Editing an antibody Fv against ThiS

The target was the bacterial thiamine biosynthesis protein ThiS: MNAKTIGIILNGSEIHLKSNSLKELIDSLNLSEARFAVEINREIVPKSQIDNYTLNDKDEVEIVIAVGGG

The starting Fv, with its heavy chain (HC) and light chain (LC) each numbered sequentially, was: VH: EVQLVQSGAEVKKPGASVKVSCKASGYTNNLYVIHWVRQAPGQGLEWIGGILTFIGRPYYRRKFQGRVTMTADTSTSTVYMELSSLRSEDTAVYYCARSDLTLSLRRGYFEYWGQGTLVTVSS VL: DVQVTQSPSSLSASVGDRVTITCRSSQSLTDSDGDNSLSWYLHKPGKAPQLLIYDASNRASGVPDRFSGSGSGTDFTLTISSLQPEDFATYYCLQSSYRPFTFGQGTKVEIK

Here is the predicted structure of the unmutated complex.
Amino acid sequence: MNAKTIGIILNGSEIHLKSNSLKELIDSLNLSEARFAVEINREIVPKSQIDNYTLNDKDEVEIVIAVGGG
Amino acid sequence: EVQLVQSGAEVKKPGASVKVSCKASGYTNNLYVIHWVRQAPGQGLEWIGGILTFIGRPYYRRKFQGRVTMTADTSTSTVYMELSSLRSEDTAVYYCARSDLTLSLRRGYFEYWGQGTLVTVSS
Amino acid sequence: DVQVTQSPSSLSASVGDRVTITCRSSQSLTDSDGDNSLSWYLHKPGKAPQLLIYDASNRASGVPDRFSGSGSGTDFTLTISSLQPEDFATYYCLQSSYRPFTFGQGTKVEIK
Repeated sequence: MNAKTIGIILNGSEIHLKSNSLKELIDSLNLSEARFAVEINREIVPKSQIDNYTLNDKDEVEIVIAVGGG
Repeated sequence: EVQLVQSGAEVKKPGASVKVSCKASGYTNNLYVIHWVRQAPGQGLEWIGGILTFIGRPYYRRKFQGRVTMTADTSTSTVYMELSSLRSEDTAVYYCARSDLTLSLRRGYFEYWGQGTLVTVSS
Repeated sequence: DVQVTQSPSSLSASVGDRVTITCRSSQSLTDSDGDNSLSWYLHKPGKAPQLLIYDASNRASGVPDRFSGSGSGTDFTLTISSLQPEDFATYYCLQSSYRPFTFGQGTKVEIK
């Protein structure tokens, strides 16, 4: 098993991750049952693609919560 | 240098709501959780819930679900906790506390605490 | 919910005594990385709680050497090697492996 420690920019702040899996990041933030949107490097990642999305070092990740009526 | 400053004491009647603020300063990043913990007279510490401030995602202990709302205003670095339908047993000191996601997404220890806000519910 | 039970609920001790407080969790607190998400806090009336120990055994910054933590899985211990007058307080453990996060009921340490 290779260590997959990467550095990303999450909502404007640098964070280091033990995994390059976007799904694991979303799960660790407890967002699986929330309505949210994800952009990576200014490109939207549909929720259907999250399970298999591999993050790269220095990716700029932006997560927002979709609020009803908002 | 890191500080959490809470709003002042509140006196409320049963059935009312209270909104307590927690303003953070001295931080170099936005990746943290603000937790709320209370202590009623003669009782221990009780975790109420927390909010991932950078996205405004709250999570609540089931006991408080439906009565508590946590929000974050990132422009002012302030988190709010509102508790509605107050009862006398909600009389407590309410603390905000911080955990830092940049150290570990799995760590949930409370490194910094606000000074506490006494909320008194009396008829 | 994960239950966390402290023992004893209270104790009286003299300055210089070794004090031991235990915390037992209804489920293992060990995560997939081998870390135990159990922390210890000191709380005095009129003051905010103070973090003493995180991840079962790590002393927080500025915490005196007389405080130490140990244990893994379900059984954890806070030890004060030589009790000082400023150490009388109520001590709490917190499990943060499972939501909701739960505190132990507290251990009141009184100086004789």

All structures and outcomes below were computed rather than measured, and real binding may differ.

The first round made the edit HC p.Arg57Tyr in CDR-H2, where the arginine had hydrogen-bonded to the backbone of target Asn30 and rested against target Leu31. The edit was predicted to improve binding greatly, and the variant became the running best. The tyrosine gave up the hydrogen bond but lay against target Leu31, Ala34 and Ile65, while HC Tyr59 gained contact with target Asn30 and a hydrogen bond to the backbone of target Leu29. An aromatic ring probably suited this nonpolar patch better than a flexible, charged side chain.

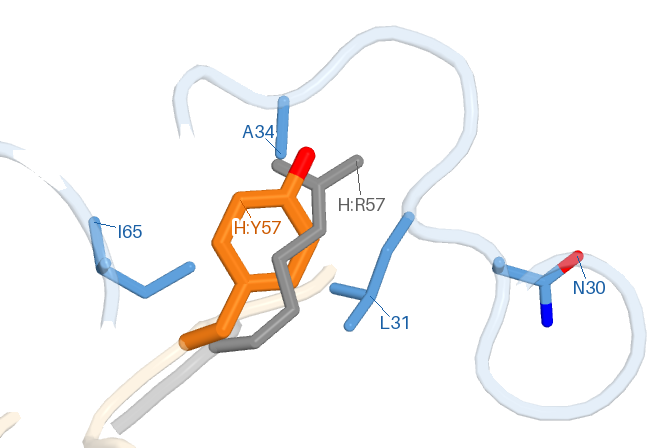
HC p.Arg57Tyr with target Asn30, Leu31, Ala34 and Ile65, showing the old side chain in gray, the new one in orange and the target residues in blue. Throughout, dashed lines are the polar contacts of just the one model drawn; the text goes by what most predictions agree on, which may be fewer bonds.

Round 2 introduced HC p.Asn29Ser in CDR-H1, at a residue that only grazed target Ser13. Predicted binding was essentially unchanged, and the edit was not kept. The serine was just as peripheral. HC Tyr59 lost its new contacts and LC Asp33 its salt bridge to target Lys18, which suggested that neither was decisive.

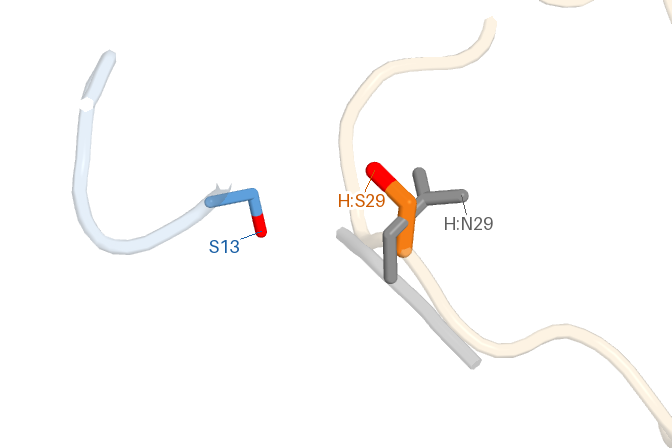
HC p.Asn29Ser beside target Ser13.

Round 3 combined HC p.Asn29Ser + p.Tyr57Val + p.Leu101Met. HC Tyr57 had covered target Leu31, Ala34 and Ile65, whereas HC Asn29 had merely brushed target Ser13, and HC Leu101, in CDR-H3, target Ile15 and Leu29. The variant was a much poorer predicted binder than the running best. The valine no longer reached target Ala34, and the other two positions stayed marginal. A new backbone hydrogen bond from HC Thr102 to target His16 and contact between HC Leu105 and target Leu17 did not compensate. Loss of the ring was a plausible cause, although it was not isolated.

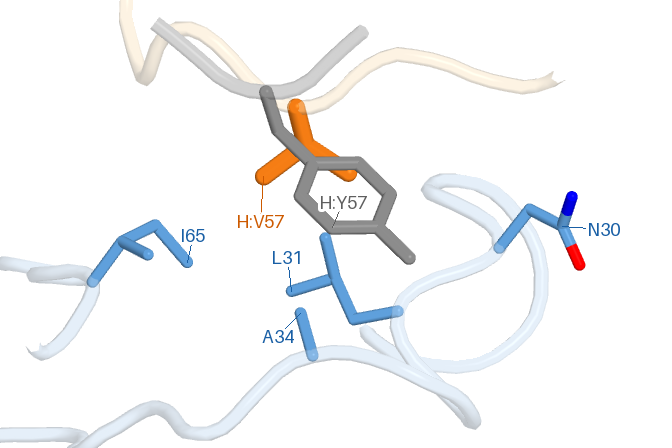
HC p.Tyr57Val with target Asn30, Leu31, Ala34 and Ile65.

In round 4 the edits were HC p.Ile55Phe + p.Tyr59Ile + p.Thr102Lys. In CDR-H2, HC Ile55 had nestled against target Leu31, Ile63 and Ile65, and HC Tyr59 had engaged target Leu29 and Asn30; in CDR-H3, HC Thr102 had touched target Ile15. A large predicted loss followed, and the set was discarded. The Fv could not be placed reliably on ThiS, so no new contacts could be read. Crowding by phenylalanine or a charge beside target Ile15 may have contributed, but the edits could not be separated.

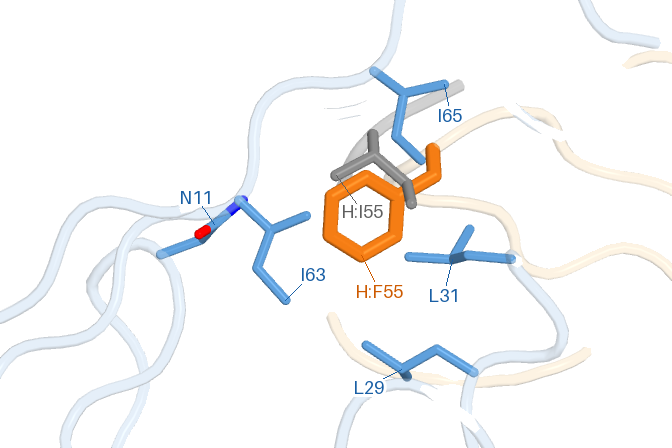
HC p.Ile55Phe with target Asn11, Leu29, Leu31, Ile63 and Ile65.

Round 5 tested HC p.Phe54Tyr + HC p.Tyr59Trp + LC p.Arg99Tyr. HC Phe54, in CDR-H2, had lain against target Leu10, Asn11 and Leu29. HC Tyr59 had bonded to the backbone of target Leu29 and, like LC Arg99 in CDR-L3, touched target Asn30. Together the edits were predicted to weaken binding severely and were dropped. The modelled arrangement was too uncertain to show why, though a hydroxyl near the target leucines or the bulk of tryptophan might have been hard to accommodate.

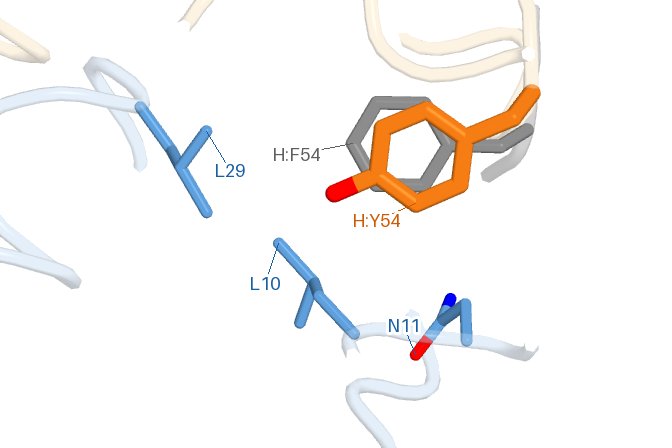
HC p.Phe54Tyr with target Leu10, Asn11 and Leu29.

Round 6 made HC p.Glu111Asp at a CDR-H3 position without persistent target contact. Predicted binding stayed about level, and the running best stood. The aspartate also made no lasting contact, so shortening this side chain while keeping its charge presumably mattered little to the interface.

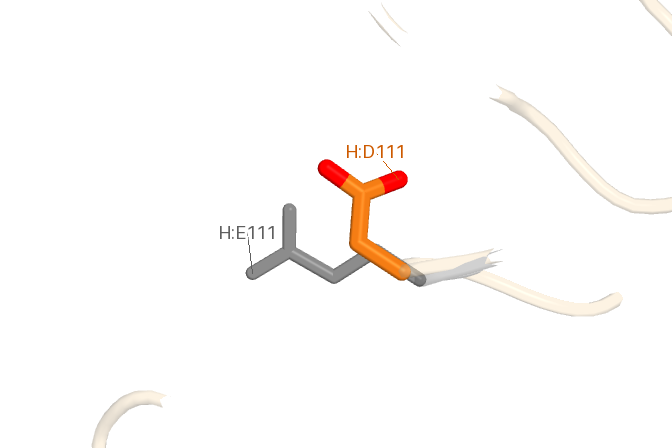
HC p.Glu111Asp, with no target residue near enough to be drawn.

In round 7, HC p.Ile55Ser replaced the isoleucine that sat against target Leu31, Ile63 and Ile65. This was predicted to impair binding greatly and was rejected. No dependable binding geometry emerged. The likely reason was that a small, polar serine could not cover those aliphatic side chains.

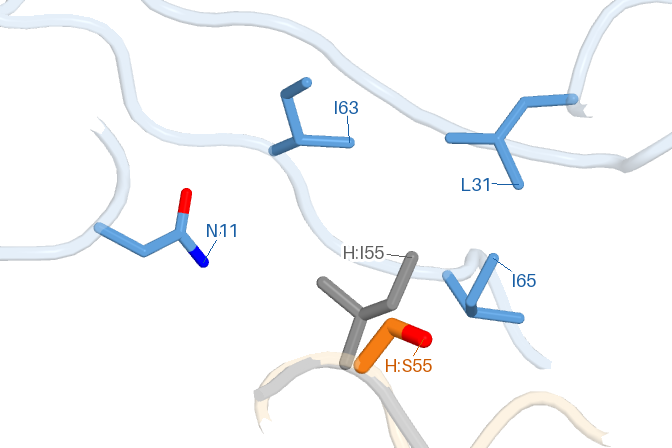
HC p.Ile55Ser, laid onto the earlier design's pose, with target Asn11, Leu31, Ile63 and Ile65.

Round 8 changed the same isoleucine, with the same neighbours, through HC p.Ile55Leu. The variant was a comparable predicted binder and did not displace the running best. Leucine retained target Leu31, Ile63 and Ile65, although HC Tyr59 lost its contacts and HC Asn30 its backbone hydrogen bond to target Ser13. Nonpolar bulk seemed to matter more here than the exact branching.

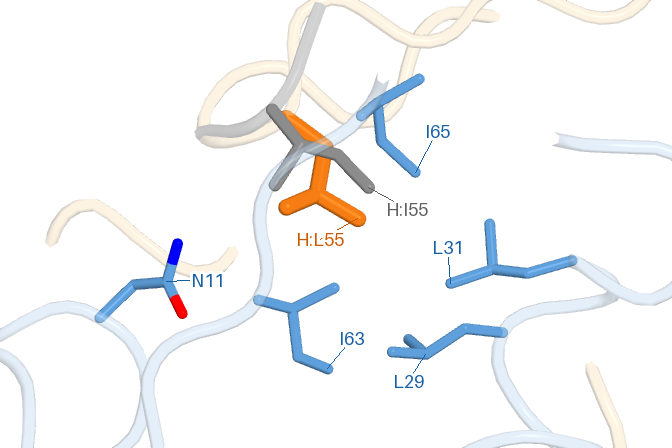
HC p.Ile55Leu with target Asn11, Leu29, Leu31, Ile63 and Ile65.

Round 9 applied HC p.Tyr57Trp to the ring lying on target Leu31, Ala34 and Ile65. The result was a predicted loss, so tyrosine stayed. Tryptophan kept those partners, reached target Glu33 and hydrogen-bonded to the backbone of target Asn30, and HC Leu105 gained target Leu17. However, HC Asn30 lost its hydrogen bond to the backbone of target Asn11, and HC Tyr59 disengaged. The larger ring may have won local contacts at the expense of the fit elsewhere.

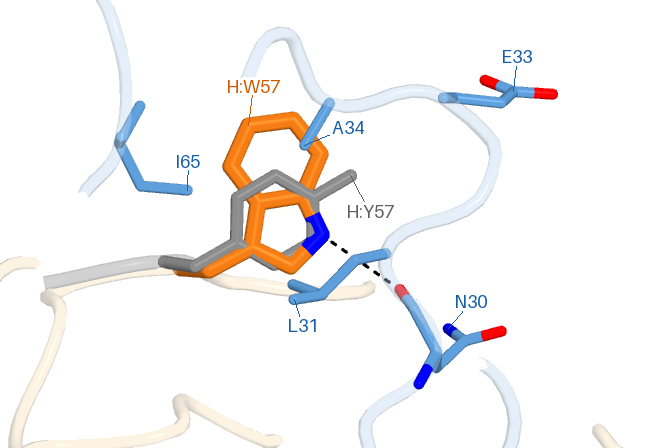
HC p.Tyr57Trp with target Asn30, Leu31, Glu33, Ala34 and Ile65.

Round 10 brought together HC p.Ile55Leu + HC p.Gly108His + LC p.Thr30Leu. The isoleucine had contacted target Leu31, Ile63 and Ile65, while neither HC Gly108 in CDR-H3 nor LC Thr30 in CDR-L1 had consistently touched ThiS. The combination was predicted to strengthen binding, and all three edits entered the running best. HC Leu55 held the same patch, the other new residues made no stable contact, HC Leu52 lost target Leu29, and HC Tyr59 lost target Leu29 and Asn30. The contacts therefore did not explain the gain. Since HC p.Ile55Leu alone had been neutral, one or both of its companions probably contributed, perhaps through loop shape.

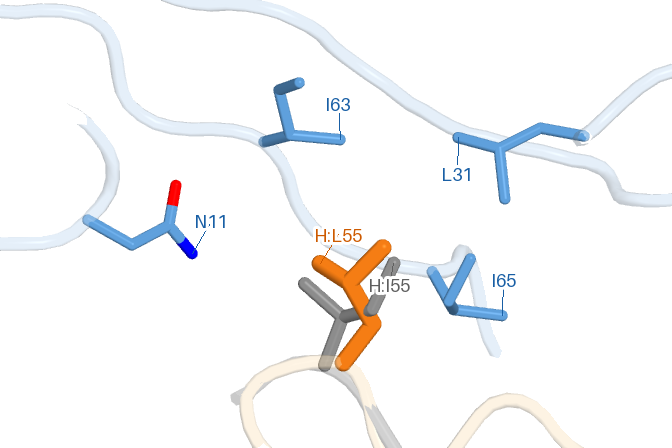
HC p.Ile55Leu with target Asn11, Leu31, Ile63 and Ile65.

Round 11 comprised HC p.Tyr57Leu + p.Thr102Leu + p.Leu105Asn. The tyrosine had spanned target Leu31, Ala34 and Ile65, the threonine had skimmed target Glu14 and Ile15, and the CDR-H3 leucine had leaned on target Ile15 and Ser28. This variant was a far poorer predicted binder and was set aside. HC Leu57 kept only target Ala34, HC Asn105 kept only target Ser28, and HC Leu102 had no regular partner, though HC Leu52 regained target Leu29. Reduced nonpolar coverage by both loops probably accounted for the loss.

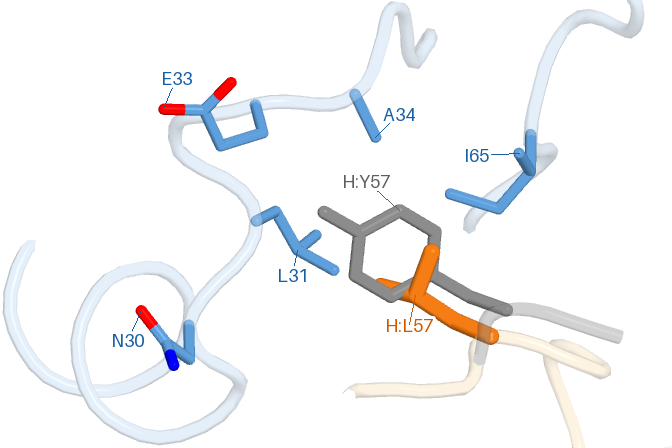
HC p.Tyr57Leu with target Asn30, Leu31, Glu33, Ala34 and Ile65.

In round 12, HC p.Leu31Tyr altered a CDR-H1 residue seated on target Leu10, Ser13 and Ile15. The edit was predicted to weaken binding sharply and was not retained. Tyrosine kept these contacts and added hydrogen bonds to the backbone of target Leu10 and Ser13. HC Leu52 regained target Leu29, but HC Phe54 lost target Asn11. The contacts hardly explained so large a loss; possibly the new bonds did not repay the cost of burying a bulkier, more polar group against the target strands.

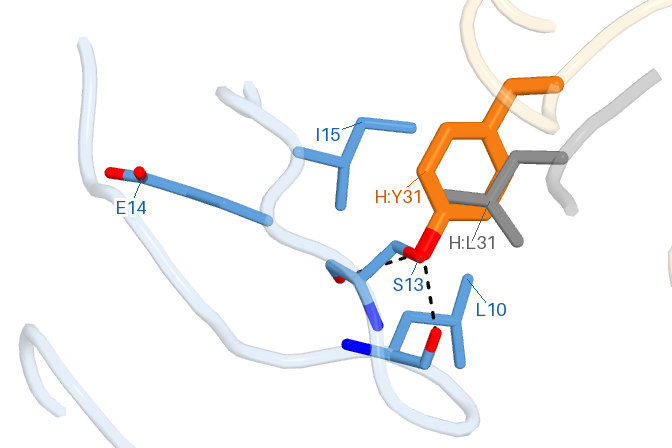
HC p.Leu31Tyr with target Leu10, Ser13, Glu14 and Ile15.

Round 13 introduced HC p.Tyr57Pro at the contact with target Leu31, Ala34 and Ile65. The predicted loss was large, and the running best remained. The model did not settle on a trustworthy complex. Proline removed the aromatic surface and restricted the backbone, and either change could have disrupted the fit of CDR-H2.

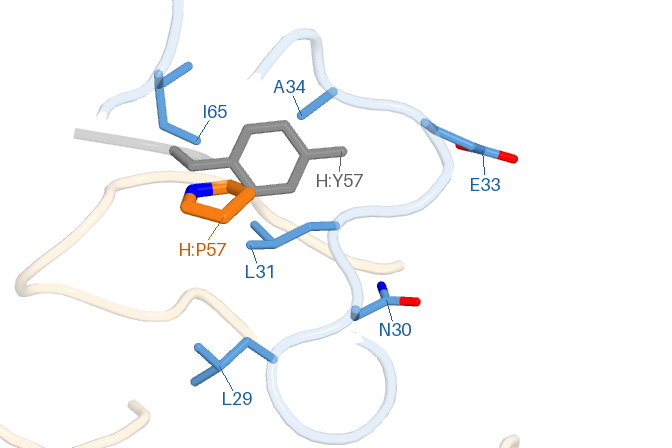
HC p.Tyr57Pro with target Leu29, Asn30, Leu31, Glu33, Ala34 and Ile65.

Round 14 made LC p.Asp33Thr in CDR-L1, where the aspartate at this stage scarcely reached target Lys18. There was no appreciable predicted gain or loss, and the aspartate was kept. Threonine had no sustained target contact, while HC Thr102 settled against target Ile15 and HC Arg106 formed a salt bridge with target Glu24. The aspartate either contributed little or was offset by these additions.

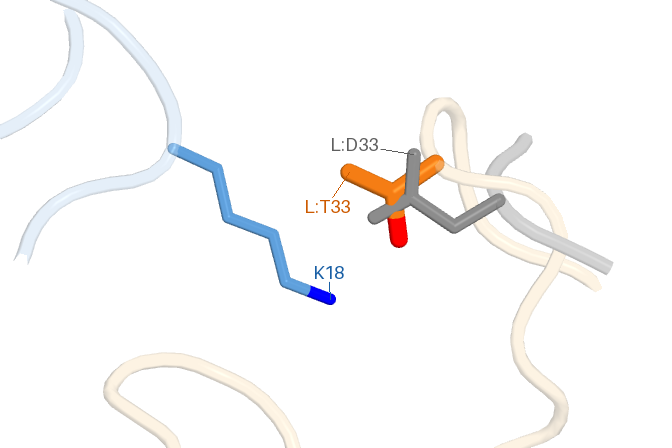
LC p.Asp33Thr with target Lys18.

Round 15 joined HC p.Asn29Gln + p.Leu55Ala + p.Arg106Gln. The asparagine had grazed target Ser13, the leucine had covered target Leu31, Ile63 and Ile65, and the CDR-H3 arginine had rested on target Ser28. The set was predicted to impair binding and was not carried forward. HC Gln29 stayed peripheral and HC Gln106 hydrogen-bonded to target Ser28, but HC Ala55 reached only target Ile65. HC Phe54 lost target Leu10 and HC Tyr57 lost target Ile65, while HC Leu52 picked up target Leu29 and Leu31. Alanine probably underfilled the patch, consistent with the serine result, although its effect was not isolated.

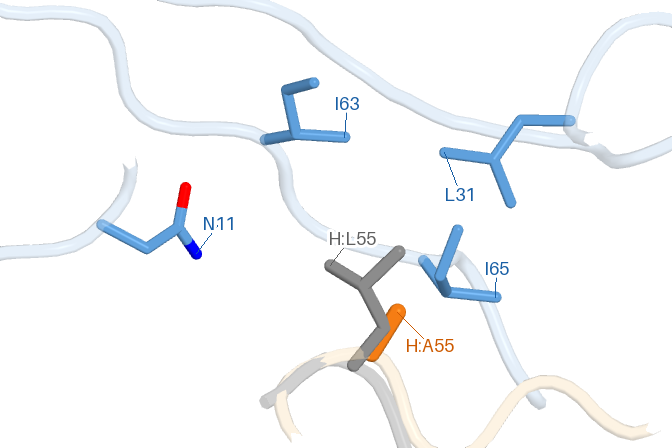
HC p.Leu55Ala with target Asn11, Leu31, Ile63 and Ile65.

In round 16, LC p.Arg99Leu replaced the arginine lying against target Asn30. The variant was a better predicted binder and became the running best. Leucine preserved that contact, HC Leu52 returned to target Leu29, and HC Tyr59 recovered both target Asn30 and its hydrogen bond to the backbone of target Leu29. The arginine had formed no salt bridge with ThiS, so a compact, neutral residue may have supplied the same contact without the cost of partly burying a charge.

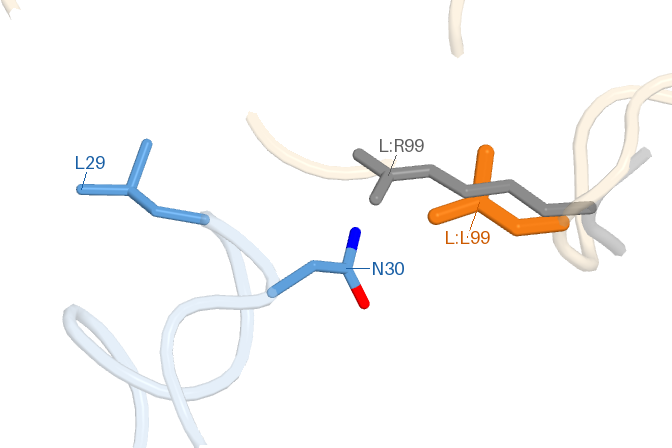
LC p.Arg99Leu with target Leu29 and Asn30.

Round 17 tested HC p.Leu105Ile, where the leucine now touched target Ile15, Leu25 and Ser28. Predicted binding was much the same, and leucine was retained. Isoleucine additionally reached target Leu17 and Leu29, and HC Arg106 paired with target Glu24, but HC Phe54 lost target Leu29 and LC Asp33 its salt bridge to target Lys18. These changes apparently balanced out.

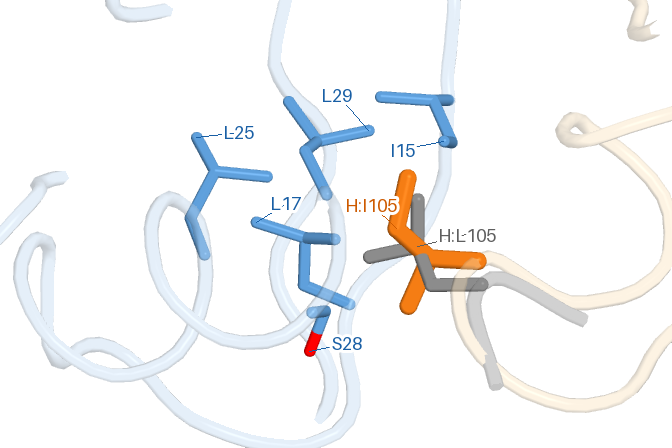
HC p.Leu105Ile with target Ile15, Leu17, Leu25, Ser28 and Leu29.

The best design overall came from round 16 and carried HC p.Ile55Leu + HC p.Arg57Tyr + HC p.Gly108His + LC p.Thr30Leu + LC p.Arg99Leu. It was a far better predicted binder than the starting Fv, with an interface modelled at moderate confidence.

Its sequence was: VH: EVQLVQSGAEVKKPGASVKVSCKASGYTNNLYVIHWVRQAPGQGLEWIGGILTFLGYPYYRRKFQGRVTMTADTSTSTVYMELSSLRSEDTAVYYCARSDLTLSLRRHYFEYWGQGTLVTVSS VL: DVQVTQSPSSLSASVGDRVTITCRSSQSLLDSDGDNSLSWYLHKPGKAPQLLIYDASNRASGVPDRFSGSGSGTDFTLTISSLQPEDFATYYCLQSSYLPFTFGQGTKVEIK

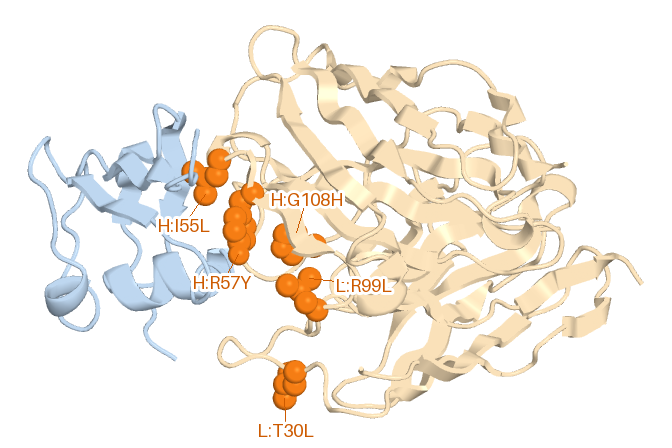
The whole final complex, with ThiS in pale blue, the Fv in pale orange and the side chains that differ from the start as orange spheres.

Taken together, the predictions favored a binder that covered the nonpolar surface of ThiS with closely sized side chains, above all from CDR-H2. HC position 55 called for leucine or isoleucine against target Leu31, Ile63 and Ile65, and HC position 57 did best with tyrosine over target Leu31, Ala34 and Ile65. Leucine was preferred to tyrosine at HC position 31, beside target Leu10, Ser13 and Ile15, and either leucine or isoleucine served at HC position 105, against target Ile15, Leu25 and Ser28. HC Phe54 bridged target Leu10 and Leu29, though it was never edited alone. At LC position 99, leucine was favored over arginine next to target Asn30. Polar contacts completed the modelled interface: HC Asn30 bonded to target Asn11 and Ser13, HC Tyr59 bonded to the backbone of target Leu29, and LC Asp33 and Asp35 paired with target Lys18, which also lay near the like charge of HC Arg107.

The predictions argued against a small polar residue at HC position 55 and against arginine, proline or tryptophan at HC position 57. Less directly, because the evidence came from combined edits, they disfavored alanine or phenylalanine at HC position 55, valine or leucine at HC position 57, and asparagine at HC position 105. Enlarging a side chain that already fitted, as at HC positions 31 and 57, impaired predicted binding even when it added hydrogen bonds.